The target is ketosteroid isomerase from Actinomycetes.

Target sequence: MIDNATRLIMGDNTDRVADLYAEPTYVLHPLQPDIPPLITHDDFRRHGAALLERMGRPDSHRAVDIVVHATIDPELVVTEFRYETTLNGVIMVTPCVWVTRVREGRVVEARDYNGEPRPSGPTPGTR

Starting binder sequence: MKVIRISDDLEVRKYIPDDDPDFTDESFEKFKRSARTVLKAIYLETGQDDALEEVLEKLDKLSFN

All structures and binding outcomes described here are computed predictions, and none comes from an experiment.

## Variant 1: Tyr15→Asn

Replacing a binder loop residue, Tyr15→Asn, leaves the prediction about level with the starting design. The tyrosine both rests against the target's His69 and hydrogen-bonds to it. Asparagine gives up the ring packing but keeps the hydrogen bond and also bonds to the backbone of target Ala70, which suggests that a small polar side chain can serve here. The starting design remains the current lead.

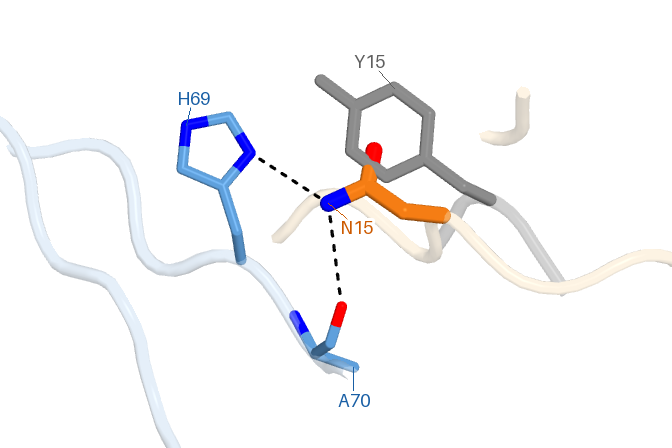
Tyr15→Asn beside target His69 and Ala70, with the old side chain in gray, the new one in orange and the target's residues in blue. In every panel, a dashed line is a polar contact in that particular model; only those that persist from model to model count as bonds in the text.

## Variant 2: Thr37→Tyr

Thr37→Tyr, in the binder's first helix, has essentially no predicted effect. Both side chains lie against target Val102 and Gly105, and both residues hydrogen-bond to the Gly105 backbone. The larger tyrosine also reaches target Leu20, while binder Val38 picks up target Val77. The added contact brings no evident benefit, and Thr37 stays.

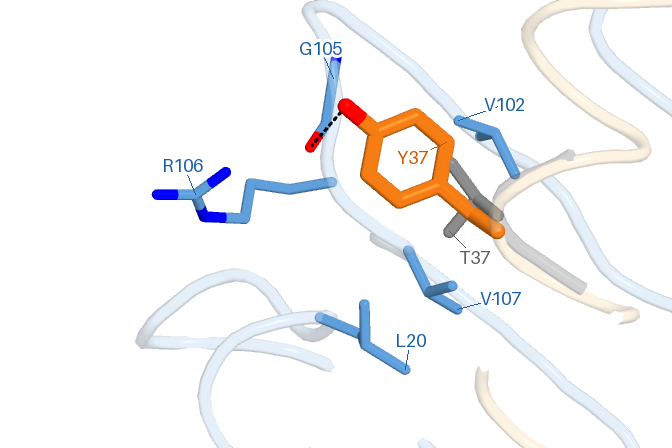
Thr37→Tyr among target Leu20, Val102, Gly105, Arg106 and Val107.

## Variant 3: Glu45→Ile

With Glu45→Ile, farther along the same helix, the design comes out about even with the current lead. Glutamate hydrogen-bonds to target Tyr83, whereas isoleucine makes nonpolar contact with target Leu8 and Val17. One kind of interaction may be compensating for the other, or the position may contribute little. The replacement is not kept.

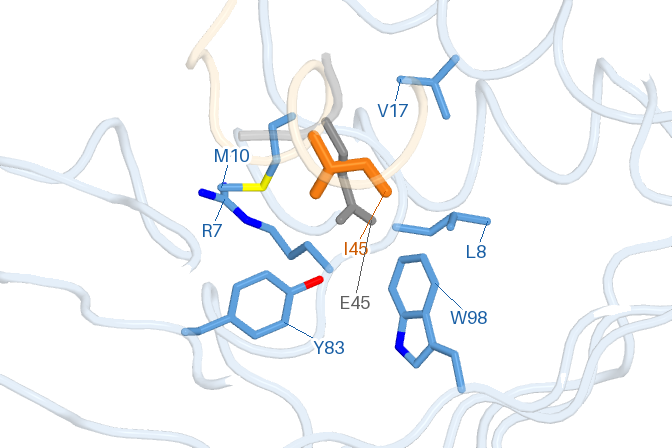
Glu45→Ile with nearby target residues, including Leu8, Val17, Tyr83 and Trp98.

## Variant 4: Tyr15→Val

The binder loop replacement Tyr15→Val comes out behind in the prediction. Valine only grazes target His69 and Ala70, and its side chain cannot hydrogen-bond. Since asparagine keeps the bond to His69 and is tolerated, losing that bond is a plausible cause. Binder Leu44 and Asp49 also lose their hydrogen bonds to target Asn13, so the cost may not be entirely local. Tyr15 stays.

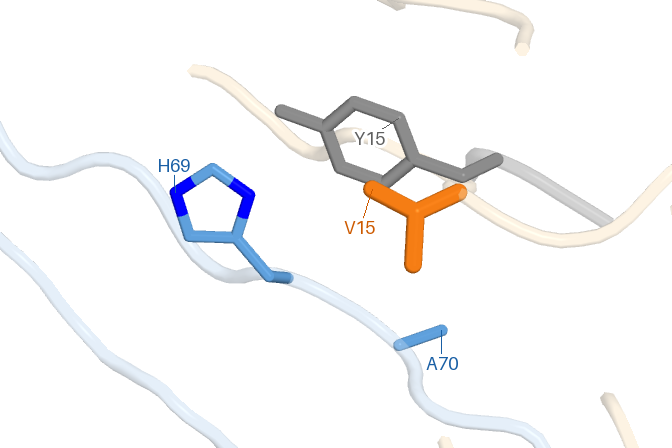
Tyr15→Val next to target His69 and Ala70.

## Variant 5: Asp9→Asn

For Asp9→Asn, in the loop just before the binder's second strand, the predicted effect is positive. Aspartate forms a salt bridge with target Arg62, but it also puts a negative charge close to target Asp65. Asparagine, similar in size but neutral, trades the salt bridge for hydrogen bonds to the backbone of target Ala63 and Asp65 and contact with Val64. The main-chain bond to target Ile66 persists.

An amide can donate hydrogen bonds where a carboxylate only accepts them, so the gain probably reflects both new bonding and relief from repulsion. This variant becomes the current lead.

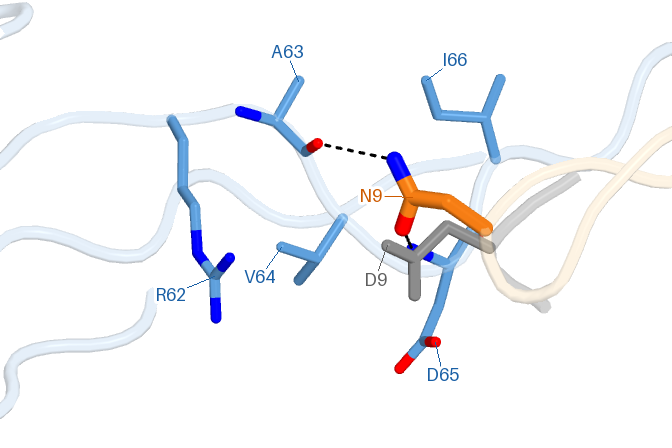
Asp9→Asn along the target stretch from Arg62 to Ile66.

## Variant 6: Asn9→Phe

Asn9→Phe, at the same binder position, falls behind the current lead in the prediction. Phenylalanine retains only the main-chain hydrogen bond to target Ile66. The bonds to the target's Ala63 and Asp65 backbone disappear, as does the contact with Val64. This exposed stretch of backbone seems to suit a polar partner better than a hydrophobic ring, and Asn9 is retained.

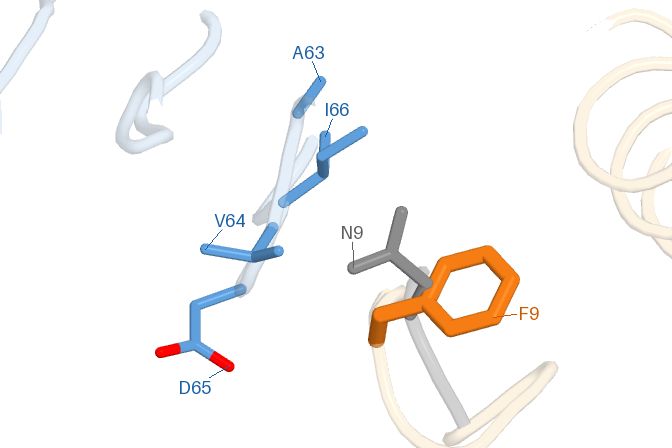
Asn9→Phe beside target Ala63, Val64, Asp65 and Ile66.

## Variant 7: Tyr43→Arg

The predicted effect of Tyr43→Arg, in the binder's first helix, is strongly negative. Tyrosine lies against target Ile66, while arginine finds no lasting partner on the target. Other contacts along the binder helix shift too: Thr37 loses target Leu20, Leu39 loses target Val68, and Leu44 loses its backbone bond to target Asn13, although it gains contact with Leu20. Exchanging an aromatic ring for a flexible, charged chain probably disturbs how the helix sits on this nonpolar surface. Tyr43 stays.

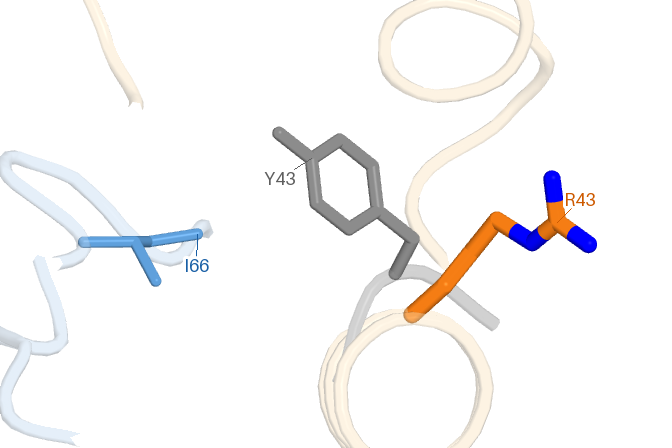
Tyr43→Arg near target Ile66.

## Variant 8: Phe31→Ile

Phe31→Ile, earlier in that helix, makes little difference to the prediction. Phenylalanine spans a hydrophobic patch formed by target Val68, Ala70, Pro74 and Val77. Isoleucine reaches only Ala70 and Pro74, though binder Val38 now meets Val77. Binder Phe23 and Thr37 also lose touch with target Ile72 and Leu20, respectively. Partial nonpolar cover of the patch appears sufficient, but the current lead is unchanged.

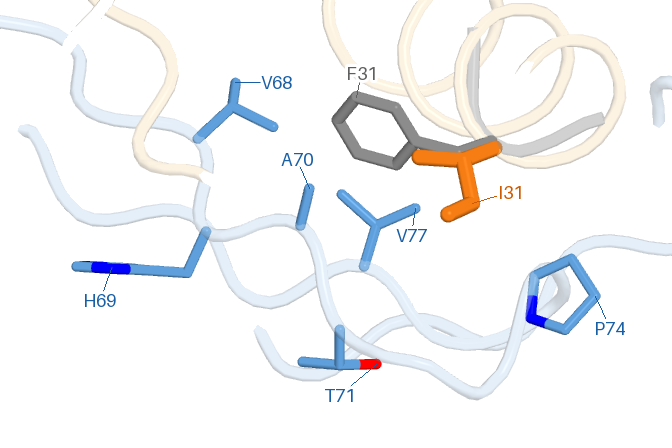
Phe31→Ile at the target patch that includes Val68, Ala70, Pro74 and Val77.

## Variant 9: Tyr15→Asn

Tyr15→Asn, now in a binder carrying Asn9, again comes out level in the prediction. Asparagine keeps the hydrogen bond to target His69, this time without a bond to Ala70. The tyrosine's packing is lost, while binder Arg13 gains contact with His69. This supports the idea that the hydrogen bond matters more than the ring. The current lead keeps Tyr15.

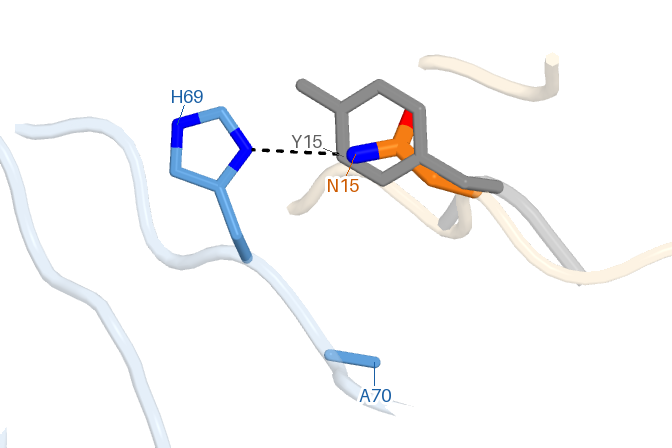
Tyr15→Asn shown with target His69 and Ala70.

## Variant 10: Phe31→Met

The helix replacement Phe31→Met is about neutral in the prediction. Like isoleucine, methionine touches target Ala70 and Pro74 but gives up Val68 and Val77. Elsewhere, binder Val38 and Ile42 gain contact with target Val77 and Thr79, respectively, and binder Thr37 loses target Arg106. The patch evidently does not demand an aromatic ring. Methionine is not carried forward.

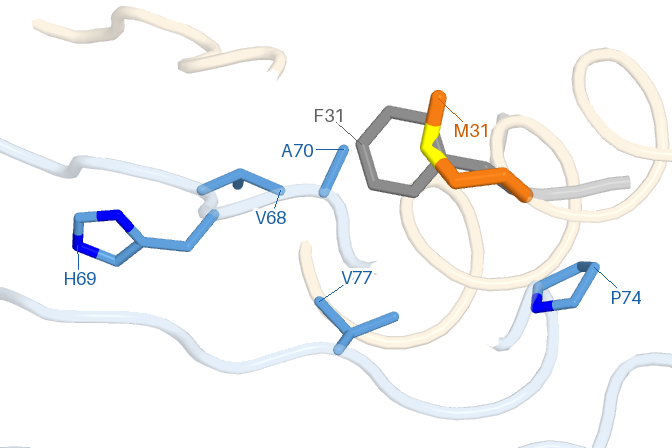
Phe31→Met among target Val68, His69, Ala70, Pro74 and Val77.

## Variant 11: Glu11→Phe

Glu11→Phe, in the binder's second strand, has a negative predicted effect. This strand pairs with a target strand, and either residue makes the main-chain hydrogen bonds to target Ile66 and Val68. In the current lead, however, glutamate also leans on target Val67, and phenylalanine does not. Its rigid ring may fit poorly across the paired strands, despite being more hydrophobic. Glu11 stays.

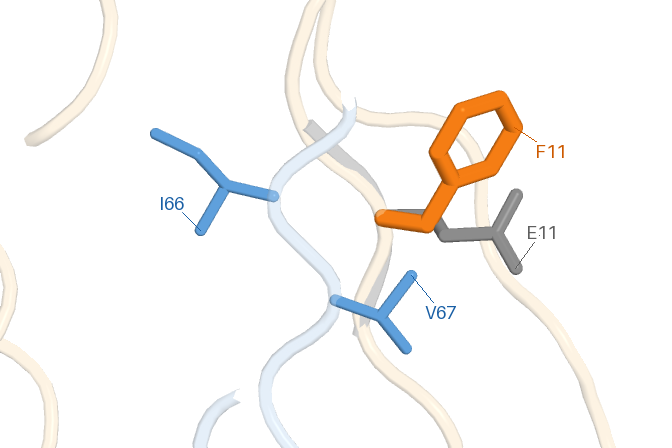
Glu11→Phe alongside target Ile66 and Val67.

## Variant 12: Glu45→Ser

The prediction hardly moves with Glu45→Ser in the binder's first helix. Glutamate touches and hydrogen-bonds to target Tyr83, whereas the short serine merely brushes target Leu8 and Val17. Binder Asp49 gains a salt bridge to target Arg7, which could offset a small loss. Taken with the isoleucine result, this suggests that the Tyr83 bond is dispensable. The current lead stands.

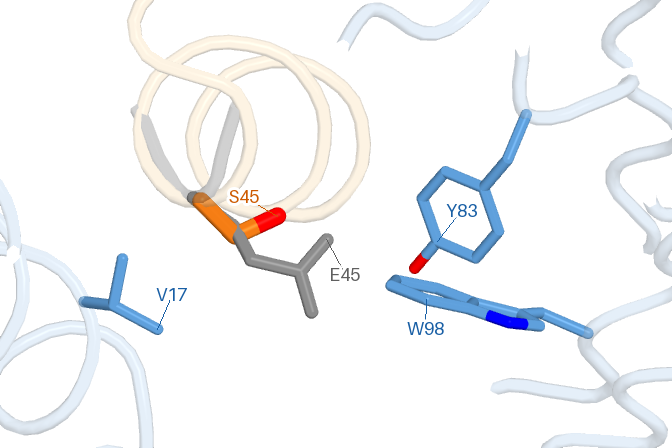
Glu45→Ser near target Val17, Tyr83 and Trp98.

## Variant 13: Phe31→Arg

With Phe31→Arg, the binder comes out far behind in the prediction. Arginine hydrogen-bonds to the backbone of target Thr71 and Ile72 and still touches Pro74, but it leaves Val68, Ala70 and Val77. Binder Phe23 also loses target Ile72, although that happens with the tolerated isoleucine too. Because both nonpolar replacements hold level, the likely problem is a charge placed at a hydrophobic patch, a cost the new hydrogen bonds seem unable to repay. Phe31 is retained.

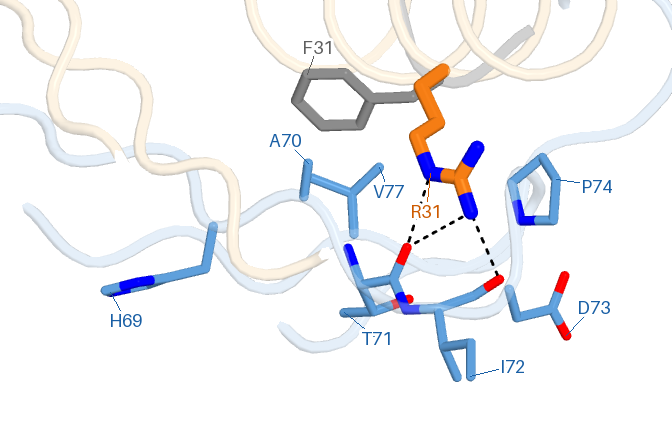
Phe31→Arg with the target segment from His69 to Pro74, and Val77.

## Variant 14: Lys40→Arg

Lys40→Arg, in the binder's first helix, comes out neither ahead nor behind in the prediction. Each residue rests against target Leu20, presumably through the nonpolar stem that carries its positive charge. With both charge and contact preserved, there is little to separate them, and Lys40 stays.

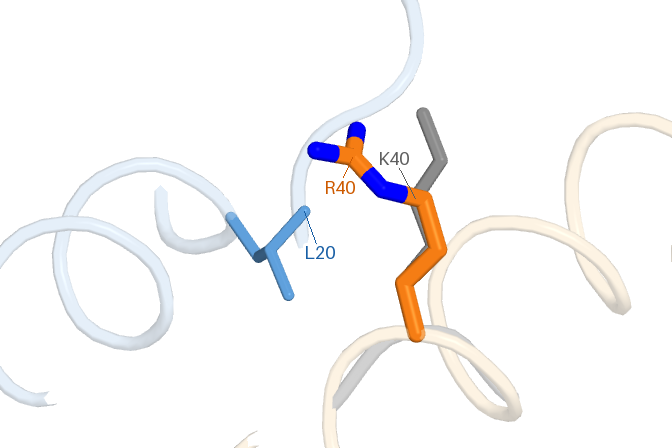
Lys40→Arg beside target Leu20.

## Variant 15: Val12→Ile

Val12→Ile, in the binder's second strand, comes out ahead in the prediction. Both residues make only glancing contact with target Val68. Binder Val38 gains contact with target Val77, but that also occurs in variants that stay level or fall behind, so the contacts do not explain the result. The extra carbon might improve packing within the binder, though this is conjecture. The variant, carrying Asn9 and Ile12, becomes the current lead.

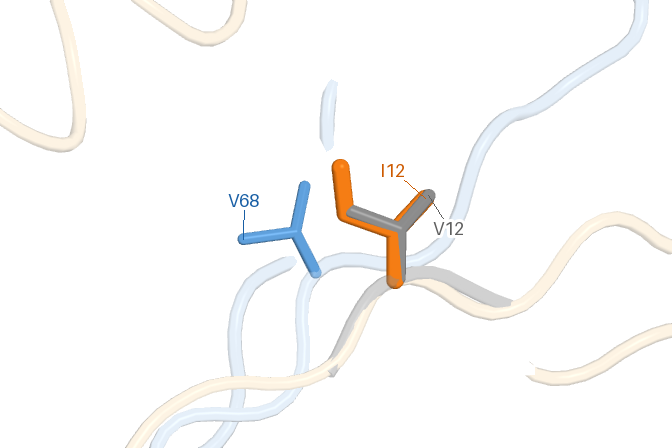
Val12→Ile near target Val68.

## Variant 16: Glu11→Ile

At the neighboring binder position, Glu11→Ile leaves the prediction essentially unchanged. Isoleucine preserves the main-chain bonds to target Ile66 and Val68 and, unlike phenylalanine, the contact with Val67. Binder Phe31 loses target Val77 without evident cost. Fitting against Val67 therefore seems more important at position 11 than carrying a charge. The replacement is not adopted.

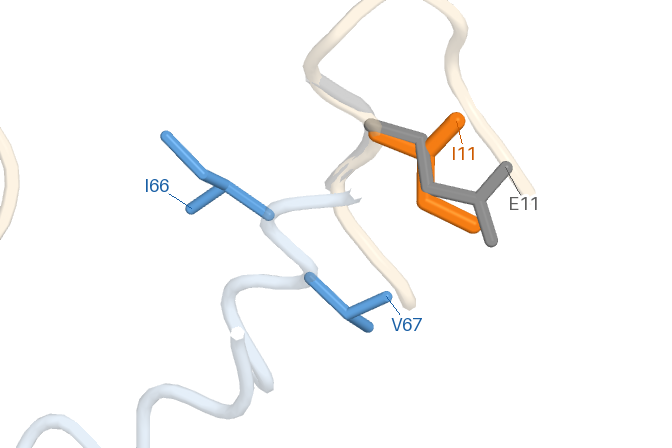
Glu11→Ile alongside target Ile66 and Val67.

## Variant 17: Glu45→Gln

The predicted effect of Glu45→Gln on the binder is negligible. In the current lead, glutamate touches target Leu8 and hydrogen-bonds to Tyr83, while glutamine settles against target Trp98 instead. Charged, neutral polar and hydrophobic side chains thus fare alike at this helix position, despite their different contacts. Glu45 stays.

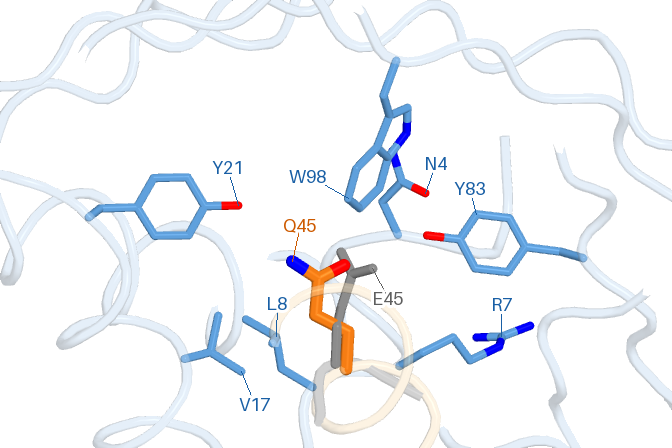
Glu45→Gln amid target residues including Leu8, Val17, Tyr83 and Trp98.

## Variant 18: Lys30→Arg

Lys30→Arg, in the binder's first helix, roughly ties with the current lead in the prediction. Both side chains lie against target Pro74. The salt bridge that Lys30 makes with target Glu75 in the starting design is absent from the current lead, and arginine does not restore it. Lys30 is kept.

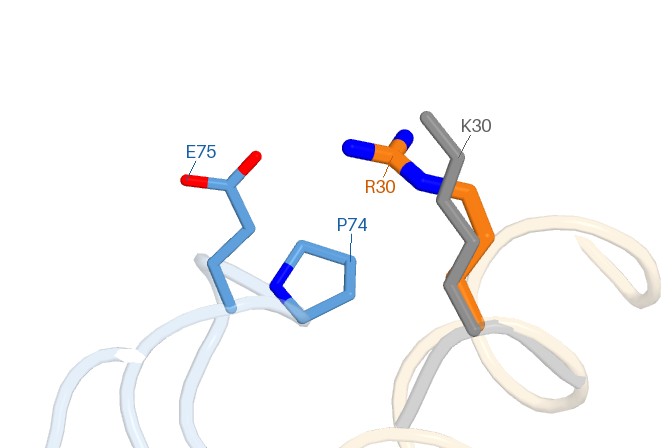
Lys30→Arg next to target Pro74 and Glu75.

## What the target wants from a binder

The best design overall is Asp9→Asn/Val12→Ile. It comes out ahead of the starting design in the prediction, and its interface is modelled with confidence.

Final binder sequence: MKVIRISDNLEIRKYIPDDDPDFTDESFEKFKRSARTVLKAIYLETGQDDALEEVLEKLDKLSFN

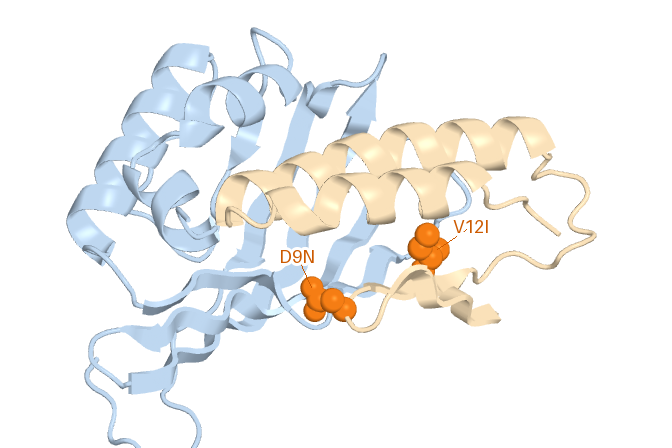
The whole final complex, with the target in pale blue, the binder in pale orange and the side chains changed by Asp9→Asn/Val12→Ile as orange spheres.

The modelled interface rests on a strand and a helix. Binder Asn9, Glu11 and Arg13 pair through their backbones with target Ile66, Val68 and Ala70. The binder helix lays Phe31, Val38, Leu39, Ile42 and Tyr43 across a largely nonpolar target surface that includes Ile66, Val68, Val77, Phe81 and Trp98.

Along the binder strand and its flanking loops, the predictions favor a neutral amide at position 9, a side chain at 11 that fits against target Val67, isoleucine over valine at 12, and a hydrogen-bonding partner for target His69 at 15. In the helix, they favor a hydrophobic residue at 31 and keeping tyrosine at 43, where only arginine is compared. Position 45 accepts varied chemistry, while tyrosine at 37 and arginine at 30 or 40 are tolerated without gain.

The predictions weigh against phenylalanine at binder positions 9 and 11, valine at 15 and, most strongly, arginine at 31 or 43, where the binder meets hydrophobic parts of the target.